# Tuning an antibody Fv against a response regulator receiver domain

The target is a response regulator receiver domain-containing protein from Ohtaekwangia, and the sequence here may be just one domain of it.

Target sequence: MTKKIMVVEDTPDLLQHVTDFLTMEGYDVEPCANGHEAYKRLVYSIPDLIITDLLMPKLDGFALIEKIAQDKMMRNIPIAIFSAKPPHENEARALSLNVKAFIKKPCSLDDLHEVIKSILDK

Starting Fv: VH: DVQLVESGGGLVQPGGSRKLSCAASGFTSDYSIMHWVRQAPEMGLEWVAYIKVLNDIKYYGDTVKGRFTISRDNPKNTLFLQMTSLRSEDTAMYYCARYDFSEDDDSSLNVYWGQGTSVTVSS VL: NIMLTQSPSSLAVSAGERVTMSCKSTQSRNPVIYLPSFFAWYQQKPGQSPKLLIYWVSNRYSGVPDRFTGSGSGTDFTLTINSVQPEDLAVYYCHQFSDEVTFGGGTKLEIK

In silico complex, binder last:
């Protein structure tokens, strides 16, 4: 079964680069430019993993994650945060939600892939 | 303010079942994480399971996975532990604990523990 | 799986002495990847439920005397009691919470 990954990133070049890499690794990738677009797609399609930035226009990353947590169909989707922000400022919030990892920008594609495998192969 | 009271312990035969309850008094946060933790006689603390209130996500310790089920009843502010296929090594004092995180202050925390309920698995 | 190893397993000191105990996590650190985690110290006196002493590595919980100090980073964590009092007779557990929850094996403190 091909694993489906939603990637939420407001930097177009980075979104494309991550999308291309994960597609080449065999994942079914749904790229989204912001949290509002991501939430709209989640109504119709549930991925196996969401990778999201925190600082985004319209609906930021934690606002997206909190909306997901309150929806019975979405609340079990594992989430990885891919952000330049230090994780220590958000750890209490992450612990009460379904956040599986903070991934610091910049990171190598190999490190990103290892995290994804560790979340999905459970 | 907040008090946790466990009940439902007692003597049970190996292979048997038992359901523990933890009743909470006082107001509780939607950002709470509720735990069962056990302590065998003269042993250390062992985590059993937790449930996140906001999203109902559940996690289990390896020694109980597949045999125990954590659940809650929102209207009654009650946490449960359904135990099945009980073994002698499940003999312990069972505590419930509640971690209340603040929505507005990431450093704020309130932690509550009950007094425990004893489960003895013996033929 | 994350394991917490506490040392020493027990110690006895005189009242007024400084005590240090350690907790080591087997969790591998990746400088790019951070797991959401919560690290704490618990005190358990004979016949009582555990009581939280220190959370987020170094924050004293409400009502905890300032003689208790938590520190550490990475995989190495320390609890220090600067001037041990007779009422500090207890077992002390380190505790880490992420997806999994782990307690250390405990350090038993006795007062001579």
């Amino acid at each position: 079964m091909t694993k489906k990954i939603m990637v939420v990133e407001d930097t177009p070049d980075l979104l494309q680069h991550v999308t291309d890499f994960l597609t080449m690794e065999g994942y079914d990738v749904e790229p989204c430019a912001n949290g509002h677009e991501a939430y709209k797609r989640l109504v119709y399609s549930i991925p196996d993993l969401i990778i999201t930035d925190l600082l985004m226009p319209k609906l930021d990353g934690f606002a997206l994650i909190e909306k997901i947590a309150q929806d019975k169909m979405m609340r079990n989707i594992p989430i990885a945060i891919f952000s330049a922000k230090p994780p220590h400022e958000n750890e209490a919030r992450a612990l009460s939600l379904n956040v599986k990892a903070f991934i610091k920008k910049p990171c190598s594609l190999d490190d990103l892939h290892e995290v994804i495998k560790s979340i999905l192969d459970k | 303010d907040v008090q946790l009271v466990e009940s439902g312990g007692g003597l049970v035969q190996p292979g048997g079942s038992r359901k523990l309850s933890c009743a909470a008094s006082g107001f509780t946060s939607d950002y709470s994480i509720m735990h069962w933790v056990r302590q065998a006689p003269e042993m250390g603390l062992e985590w059993v399971a937790y449930i996140k209130v906001l999203n109902d996500i559940k996690y289990y310790g390896d020694t109980v996975k597949g045999r125990f089920t954590i659940s809650r009843d929102n209207p009654k502010n009650t946490l449960f532990l359904q135990m099945t296929s009980l073994r002698s090594e499940d003999t312990a004092m069972y505590y419930c604990a509640r971690y209340d995180f603040s929505e507005d202050d990431d450093s704020s925390l309130n932690v509550y523990w009950g007094q425990g309920t004893s489960v003895t698995v013996s033929s | 799986n994350i394991m917490l190893t506490q040392s020493p397993s027990s110690l006895a000191v005189s009242a007024g002495e400084r005590v240090t105990m350690s907790c080591k996590s087997t969790q591998s650190r990746n400088p790019v990847i951070y797991l959401p985690s919560f690290f704490a110290w618990y005190q358990q006196k004979p016949g009582q439920s555990p009581k939280l002493l220190i959370y987020w590595v170094s924050n004293r919980y409400s009502g905890v005397p300032d003689r208790f100090t938590g520190s550490g980073s990475g995989t190495d964590f320390t609890l220090t009691i600067n001037s041990v009092q007779p009422e500090d007779l207890a077992v002390y557990y380190c505790h880490q919470f992420s997806d999994e929850v782990t307690f250390g094996g405990g350090t038993k403190l006795e007062i001579k």

The site centers on the target helix that carries Glu91, Ala92 and Leu95, and the loop and strand that follow through Lys100 and Phe102. Target Ala69, Arg75 and Val115 lie on the flanks. Numbering is sequential along each chain, and antibody residues are marked heavy or light. All structures and binding effects here are computed, not measured.

## 1. Light F97V + D99W

In CDR-L3, light Phe97 rests against target Leu95, and light Asp99 forms a salt bridge with target Lys100. Replacing both is predicted to be deleterious. The mutant has no reliable modelled pose. A smaller hydrophobic side chain and a lost charge pair are both plausible costs, but they cannot be separated.

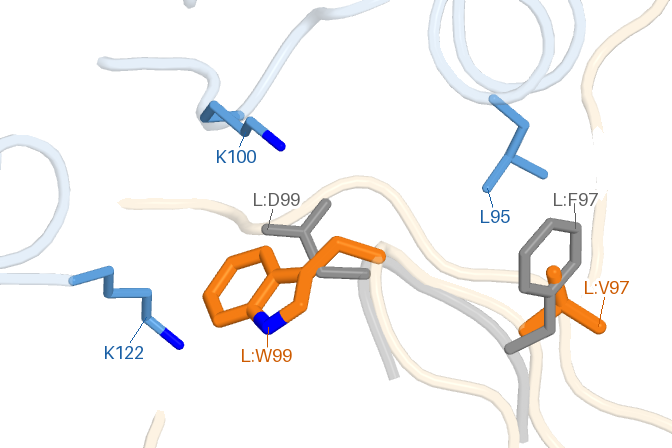
Light F97V + D99W near target Leu95 and Lys100, with old side chains in gray, new ones in orange and target residues in blue. Dashes in these pictures mark polar contacts in a single prediction; the text follows the consensus of the predictions, so the two can differ.

## 2. Heavy Y31N + light Y34M

Heavy Tyr31 touches target Ser96. Light Tyr34 lies against target Pro87 and Phe102, sharing a backbone hydrogen bond with the latter. The predicted effect is deleterious, and no dependable complex emerges. Methionine could keep the backbone bond, so losing one or both aromatic rings is the likelier problem.

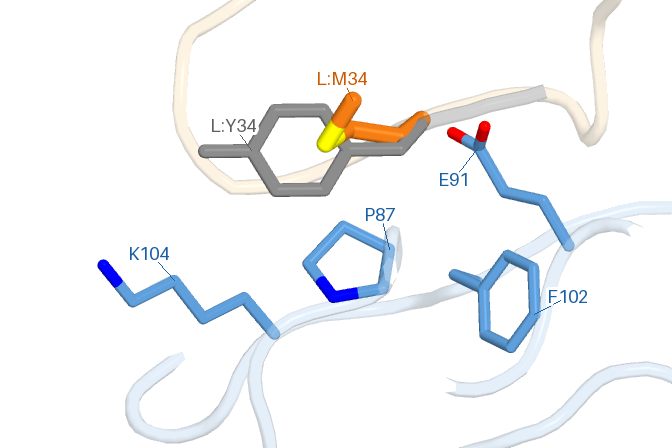
Light Y34M with target Pro87, Glu91 and Phe102.

## 3. Light P36L + D99N

Light Pro36, in CDR-L1, nestles among target Ala94, Leu95, Val99 and Phe102, while light Asp99 pairs with target Lys100. This mutant is predicted to be deleterious. Its placement is uncertain, but leucine loosens the backbone and asparagine removes the charge, either of which could matter.

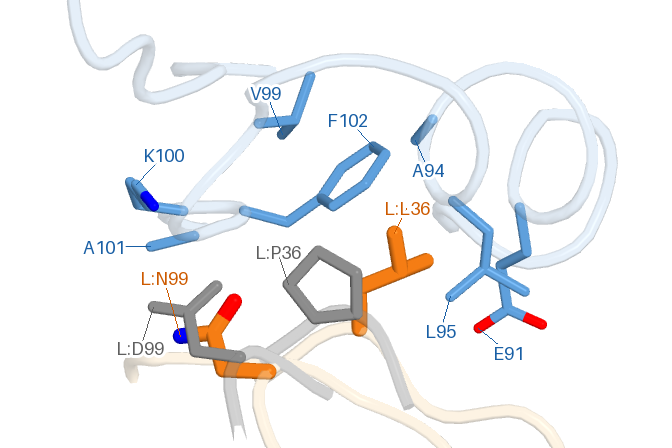
Light P36L + D99N with target Leu95, Lys100 and Phe102.

## 4. Heavy N55R

Heavy Asn55, in CDR-H2, contacts target Ala69 and Arg75, and its backbone hydrogen-bonds to that arginine. The change is predicted to be deleterious. There is no trustworthy structure to inspect, though a long, positive side chain would probably be repelled by target Arg75.

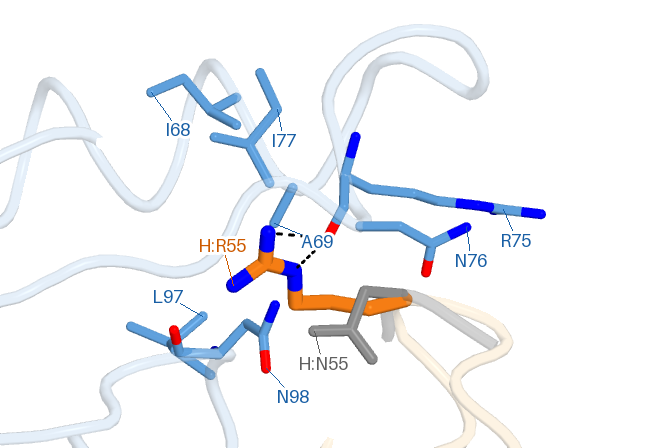
Heavy N55R beside target Ala69 and Arg75.

## 5. Heavy D106P + light P36G

Heavy Asp106, in CDR-H3, touches target Ala92, and light Pro36 occupies the hydrophobic patch around target Leu95 and Phe102. Together the changes are predicted to be deleterious, leaving the binding mode unresolved. One restricts a loop and the other frees one, so either might distort the binding surface.

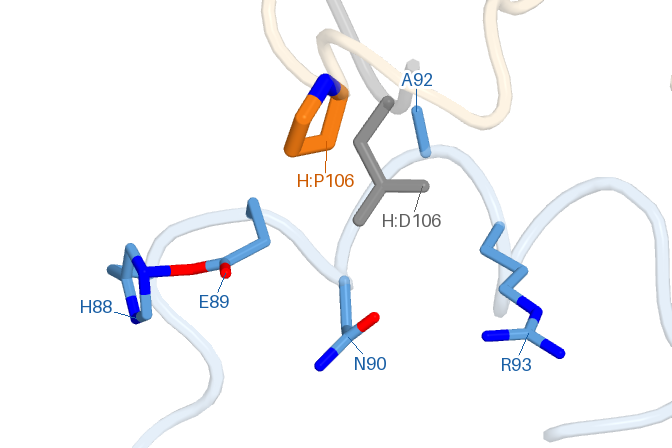
Heavy D106P near target Glu89, Ala92 and Arg93.

## 6. Heavy L54I + light I33F

Heavy Leu54 sits against target Ala69 and Leu97, and light Ile33 against target Asp111 and Val115. The pair is predicted to be beneficial and becomes the parent sequence, the base for subsequent changes.

Heavy Ile54 keeps the same partners, while light Phe33 now covers target Ile103 and Val115. Light Val32 shifts from target Cys107 to Asp111, and heavy Glu103 approaches the like-charged target Glu66. An aromatic ring between hydrophobic side chains may explain the gain, although neither change is tested alone.

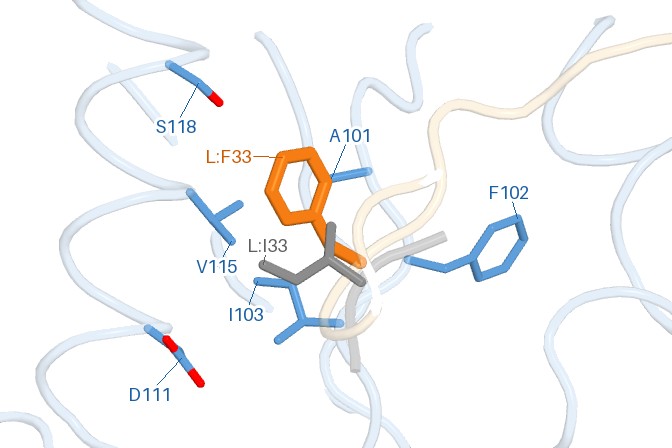
Light I33F with target Ile103, Asp111 and Val115.

## 7. Light L35I

Light Leu35 leans on target Lys100. Isoleucine here is predicted to be beneficial, and it is carried forward. It only grazes target Glu91 and Lys100, but neighboring light Tyr34 gains a hydrogen bond to target Glu91. The beta-branched side chain may therefore help indirectly, by adjusting how the loop presents its tyrosine.

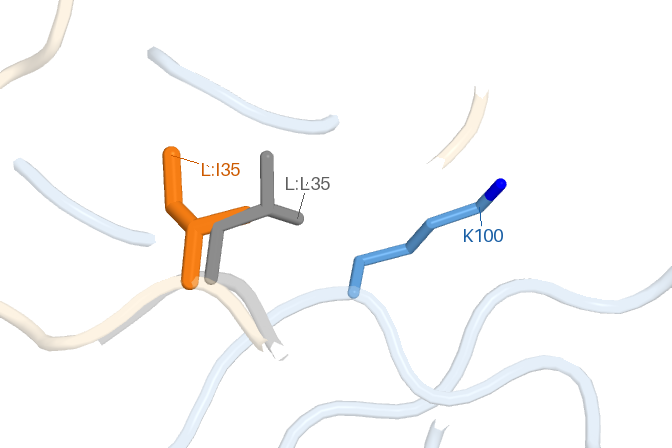
Light L35I beside target Lys100.

## 8. Heavy I33W

In the current parent sequence, heavy Ile33 of CDR-H1 just brushes target Leu95 and Ser96. Tryptophan is predicted to be deleterious. It presses more fully on both, but heavy Tyr31 loses its backbone hydrogen bond to target Ser96, and heavy Asp106 leaves target Glu89. The extra bulk seems to displace useful neighbors.

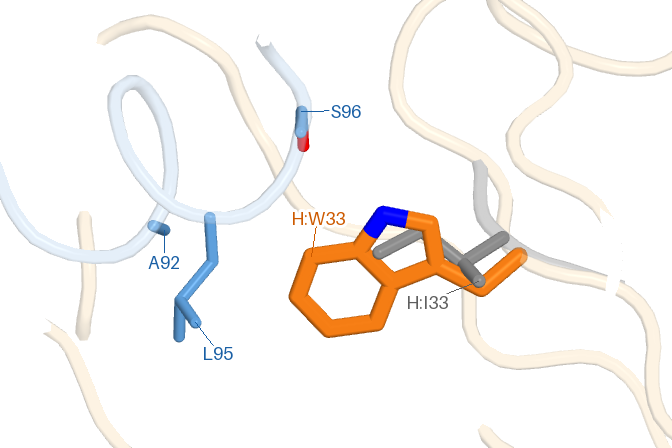
Heavy I33W with target Ala92, Leu95 and Ser96.

## 9. Heavy F101E + light S37Y

Heavy Phe101 covers target Ala92, and the backbone of light Ser37 hydrogen-bonds to target Glu91. The prediction is strongly deleterious, with no convincing pose. Glutamate may be poorly tolerated against a nonpolar spot on an acid-bearing helix, and tyrosine may crowd a close backbone contact.

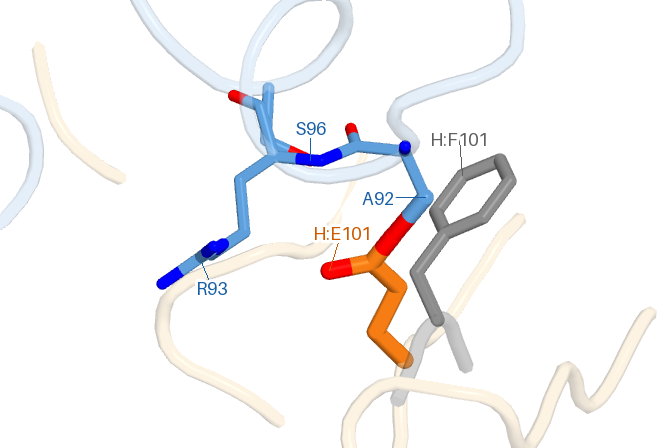
Heavy F101E near target Ala92, Arg93 and Ser96.

## 10. Heavy E103P + light V32G

Heavy Glu103 has no stable partner on the target, while light Val32 touches target Asp111. This combination is predicted to be beneficial, so both changes enter the parent sequence.

Heavy Pro103 rests on target Arg93, and light Gly32 skims target Ile103, Lys104 and Asp111. Heavy Asp106 trades its contacts with target Glu89 and Asn90 for a hydrogen bond to the target Ala92 backbone. Proline may steady CDR-H3 while removing a charge near target Glu66, and glycine may let CDR-L1 settle, but their shares are unknown.

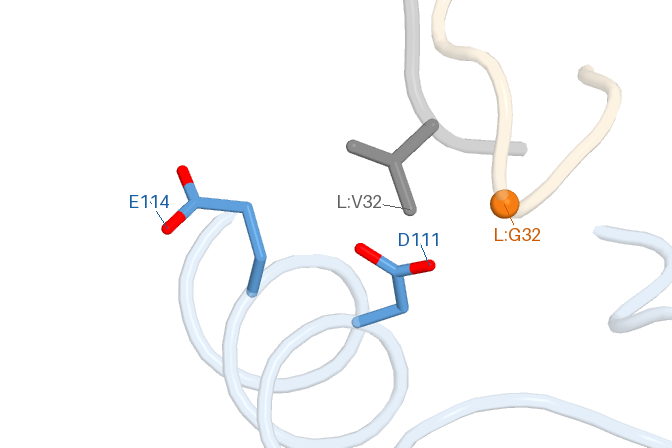
Light V32G near target Asp111 and Glu114.

## 11. Light P36I + F97L

Light Pro36 now contacts target Ala94, Leu95, Ala101 and Phe102, while light Phe97 scarcely reaches target Leu95. Changing both is predicted to be deleterious.

Light Ile36 adds a backbone hydrogen bond with target Lys100, and light Leu97 meets target Leu95. However, light Ser37 loses its bond to target Glu91, light Trp56 leaves target Leu95, and heavy Ile54 leaves target Ala69. The gains apparently fail to cover these losses.

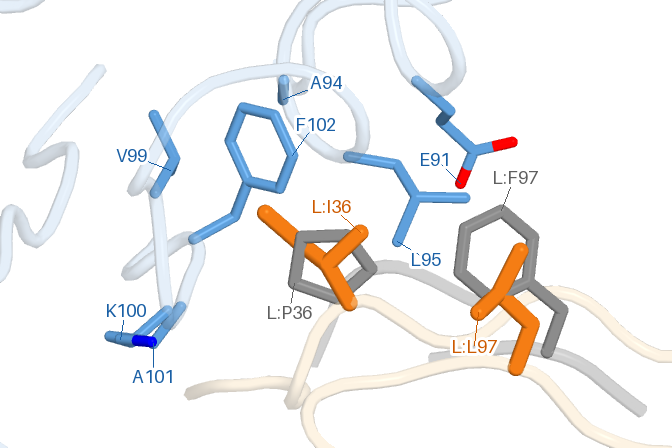
Light P36I + F97L with target Leu95, Lys100 and Phe102.

## 12. Heavy S107P + light P36I

Heavy Ser107 makes no lasting target contact, whereas light Pro36 sits between the target's helix and strand. The mutant is predicted to be strongly deleterious. Heavy Pro107 finds no partner either, and light Ile36 again bonds to the target Lys100 backbone. Heavy Tyr31 and Pro103 lose target Arg93, and heavy Asp106 loses its bond to the target Glu91 backbone, suggesting that the heavy loops shift.

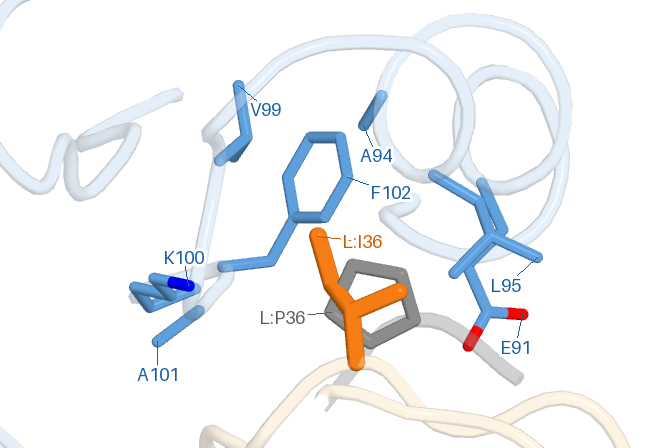
Light P36I among target Leu95, Val99 and Lys100.

## 13. Heavy K52Q + light P36I

Heavy Lys52 hydrogen-bonds to the backbone of target Leu95 and Leu97 at the helix end, and light Pro36 also touches that Leu95. A strongly deleterious effect is predicted. Heavy Gln52 keeps both bonds, and light Ile36 contacts target Leu95, Val99 and Phe102, but heavy Tyr31, Pro103 and Asp106 each lose a contact with the helix. A positive charge generally suits a helix's C-terminal end, so its removal could contribute, though this pair cannot show that.

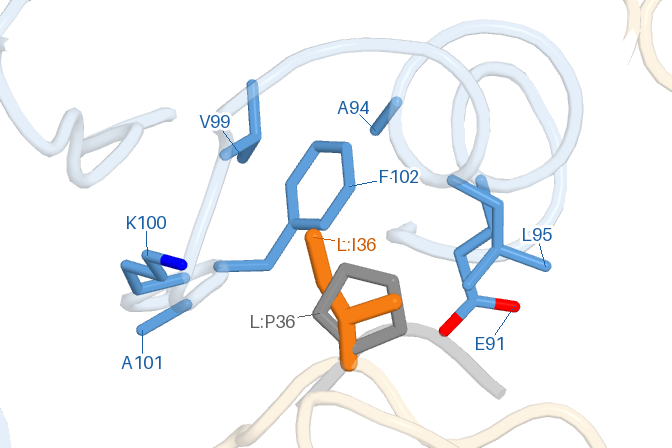
Light P36I beside target Leu95, Val99 and Phe102.

## 14. Heavy D104F + light I35W

Heavy Asp104 lacks a consistent target contact, and light Ile35 lightly touches target Glu91 and Lys100. The two aromatics are predicted to be deleterious. Heavy Phe104 grazes target Arg93, while light Trp35 spreads across target Lys100, Ala101, Val115, Ser118 and Ile119. Light Arg29 even gains a salt bridge with target Glu91, so the contacts do not explain this result.

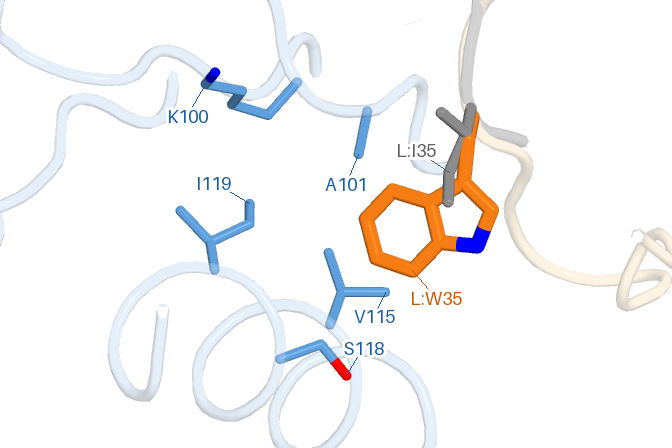
Light I35W with target Lys100, Val115 and Ile119.

## 15. Light P36I

Here light Pro36, which contacts target Ala94, Leu95, Ala101 and Phe102, is changed alone. The result is predicted to be strongly deleterious. Isoleucine gains the backbone bond with target Lys100 but gives up target Ala94. Light Ser37 loses its bond to target Glu91, and heavy Tyr31 leaves target Arg93.

Proline's compact ring probably holds a loop shape that the replacements cannot. This change could account for much of the loss in mutants 12 and 13, and light F97L may have softened it in mutant 11.

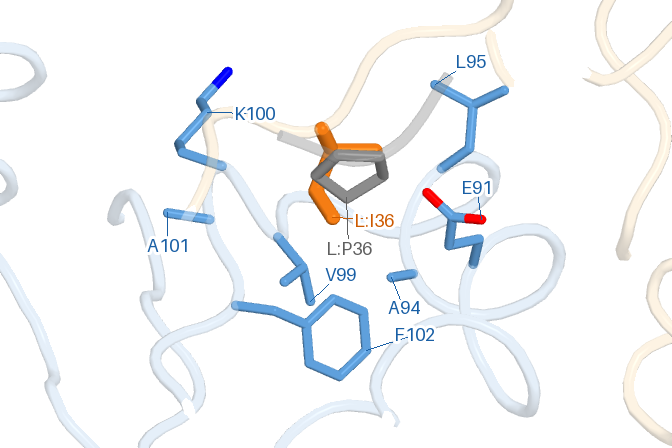
Light P36I with target Glu91, Ala94 and Lys100.

## 16. Light F33G + P36L

Light Phe33 covers target Ile103 and Val115, and light Pro36 fills the patch beside target Phe102. Replacing both is predicted to be strongly deleterious. Light Gly33 has no persistent contact. Light Leu36 touches target Glu91, Ala94, Leu95 and Val99 and bonds to the target Lys100 backbone, but light Ser37 loses its bond to target Glu91 and heavy Ile54 leaves target Ala69. Lost aromatic packing and a reshaped loop may both contribute.

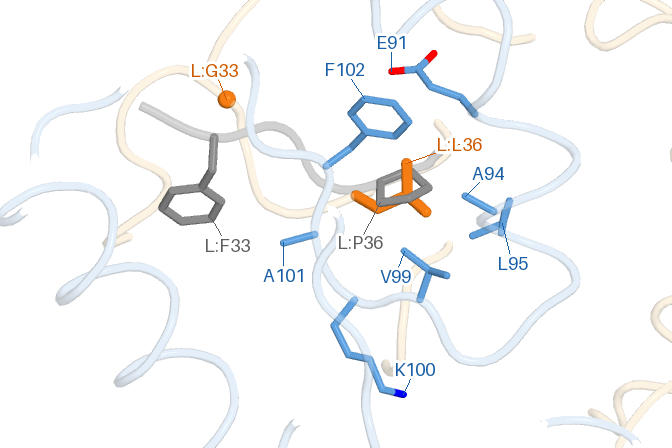
Light F33G + P36L with target Glu91, Leu95 and Phe102.

## The best design

Mutant 10 is the overall best, carrying heavy L54I + E103P and light V32G + I33F + L35I. It is predicted to be far better than the starting Fv, with moderate confidence in the modelled interface.

Final Fv: VH: DVQLVESGGGLVQPGGSRKLSCAASGFTSDYSIMHWVRQAPEMGLEWVAYIKVINDIKYYGDTVKGRFTISRDNPKNTLFLQMTSLRSEDTAMYYCARYDFSPDDDSSLNVYWGQGTSVTVSS VL: NIMLTQSPSSLAVSAGERVTMSCKSTQSRNPGFYIPSFFAWYQQKPGQSPKLLIYWVSNRYSGVPDRFTGSGSGTDFTLTINSVQPEDLAVYYCHQFSDEVTFGGGTKLEIK

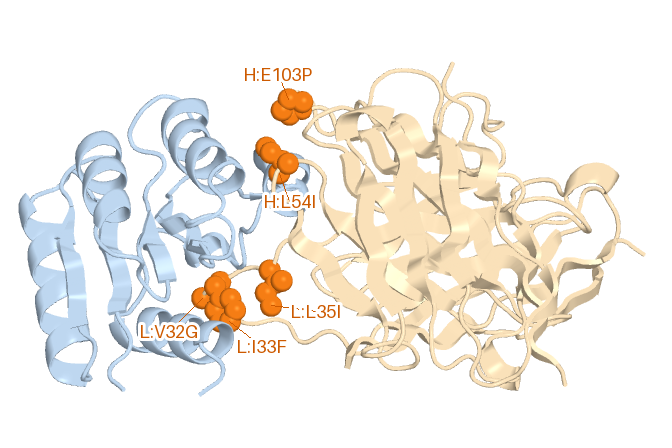
The whole final complex, with the target in pale blue, the Fv in pale orange and side chains that differ from the start as orange spheres.

## What this target wants from a binder

The predictions favor a CDR-L1 shaped to fit between the target's helix and strand. Proline at light 36 has the clearest support, and isoleucine is preferred to leucine at light 35. The favored model also places aromatics at light 33, on target Ile103 and Val115, and at light 34, where tyrosine contacts target Phe102 and hydrogen-bonds to target Glu91. Small residues sit at light 32 and 37.

Along the helix, that model uses rings: light Trp56 and heavy Phe101 on target Ala92, and heavy Tyr31 and Pro103 on target Arg93. Heavy Ile54 adds aliphatic packing on target Ala69 and Leu97. Complementary charges complete the site, with heavy Lys52 at the helix end, heavy Asp56 opposite target Arg75, and light Asp99 opposite target Lys100. Most of these roles rest on modelled contacts or paired changes.

The predictions argue against replacing light Pro36, putting arginine at heavy 55 beside target Arg75, or forcing tryptophan into heavy 33. Extra contact is not reliably rewarded, especially when it costs neighboring residues their backbone hydrogen bonds.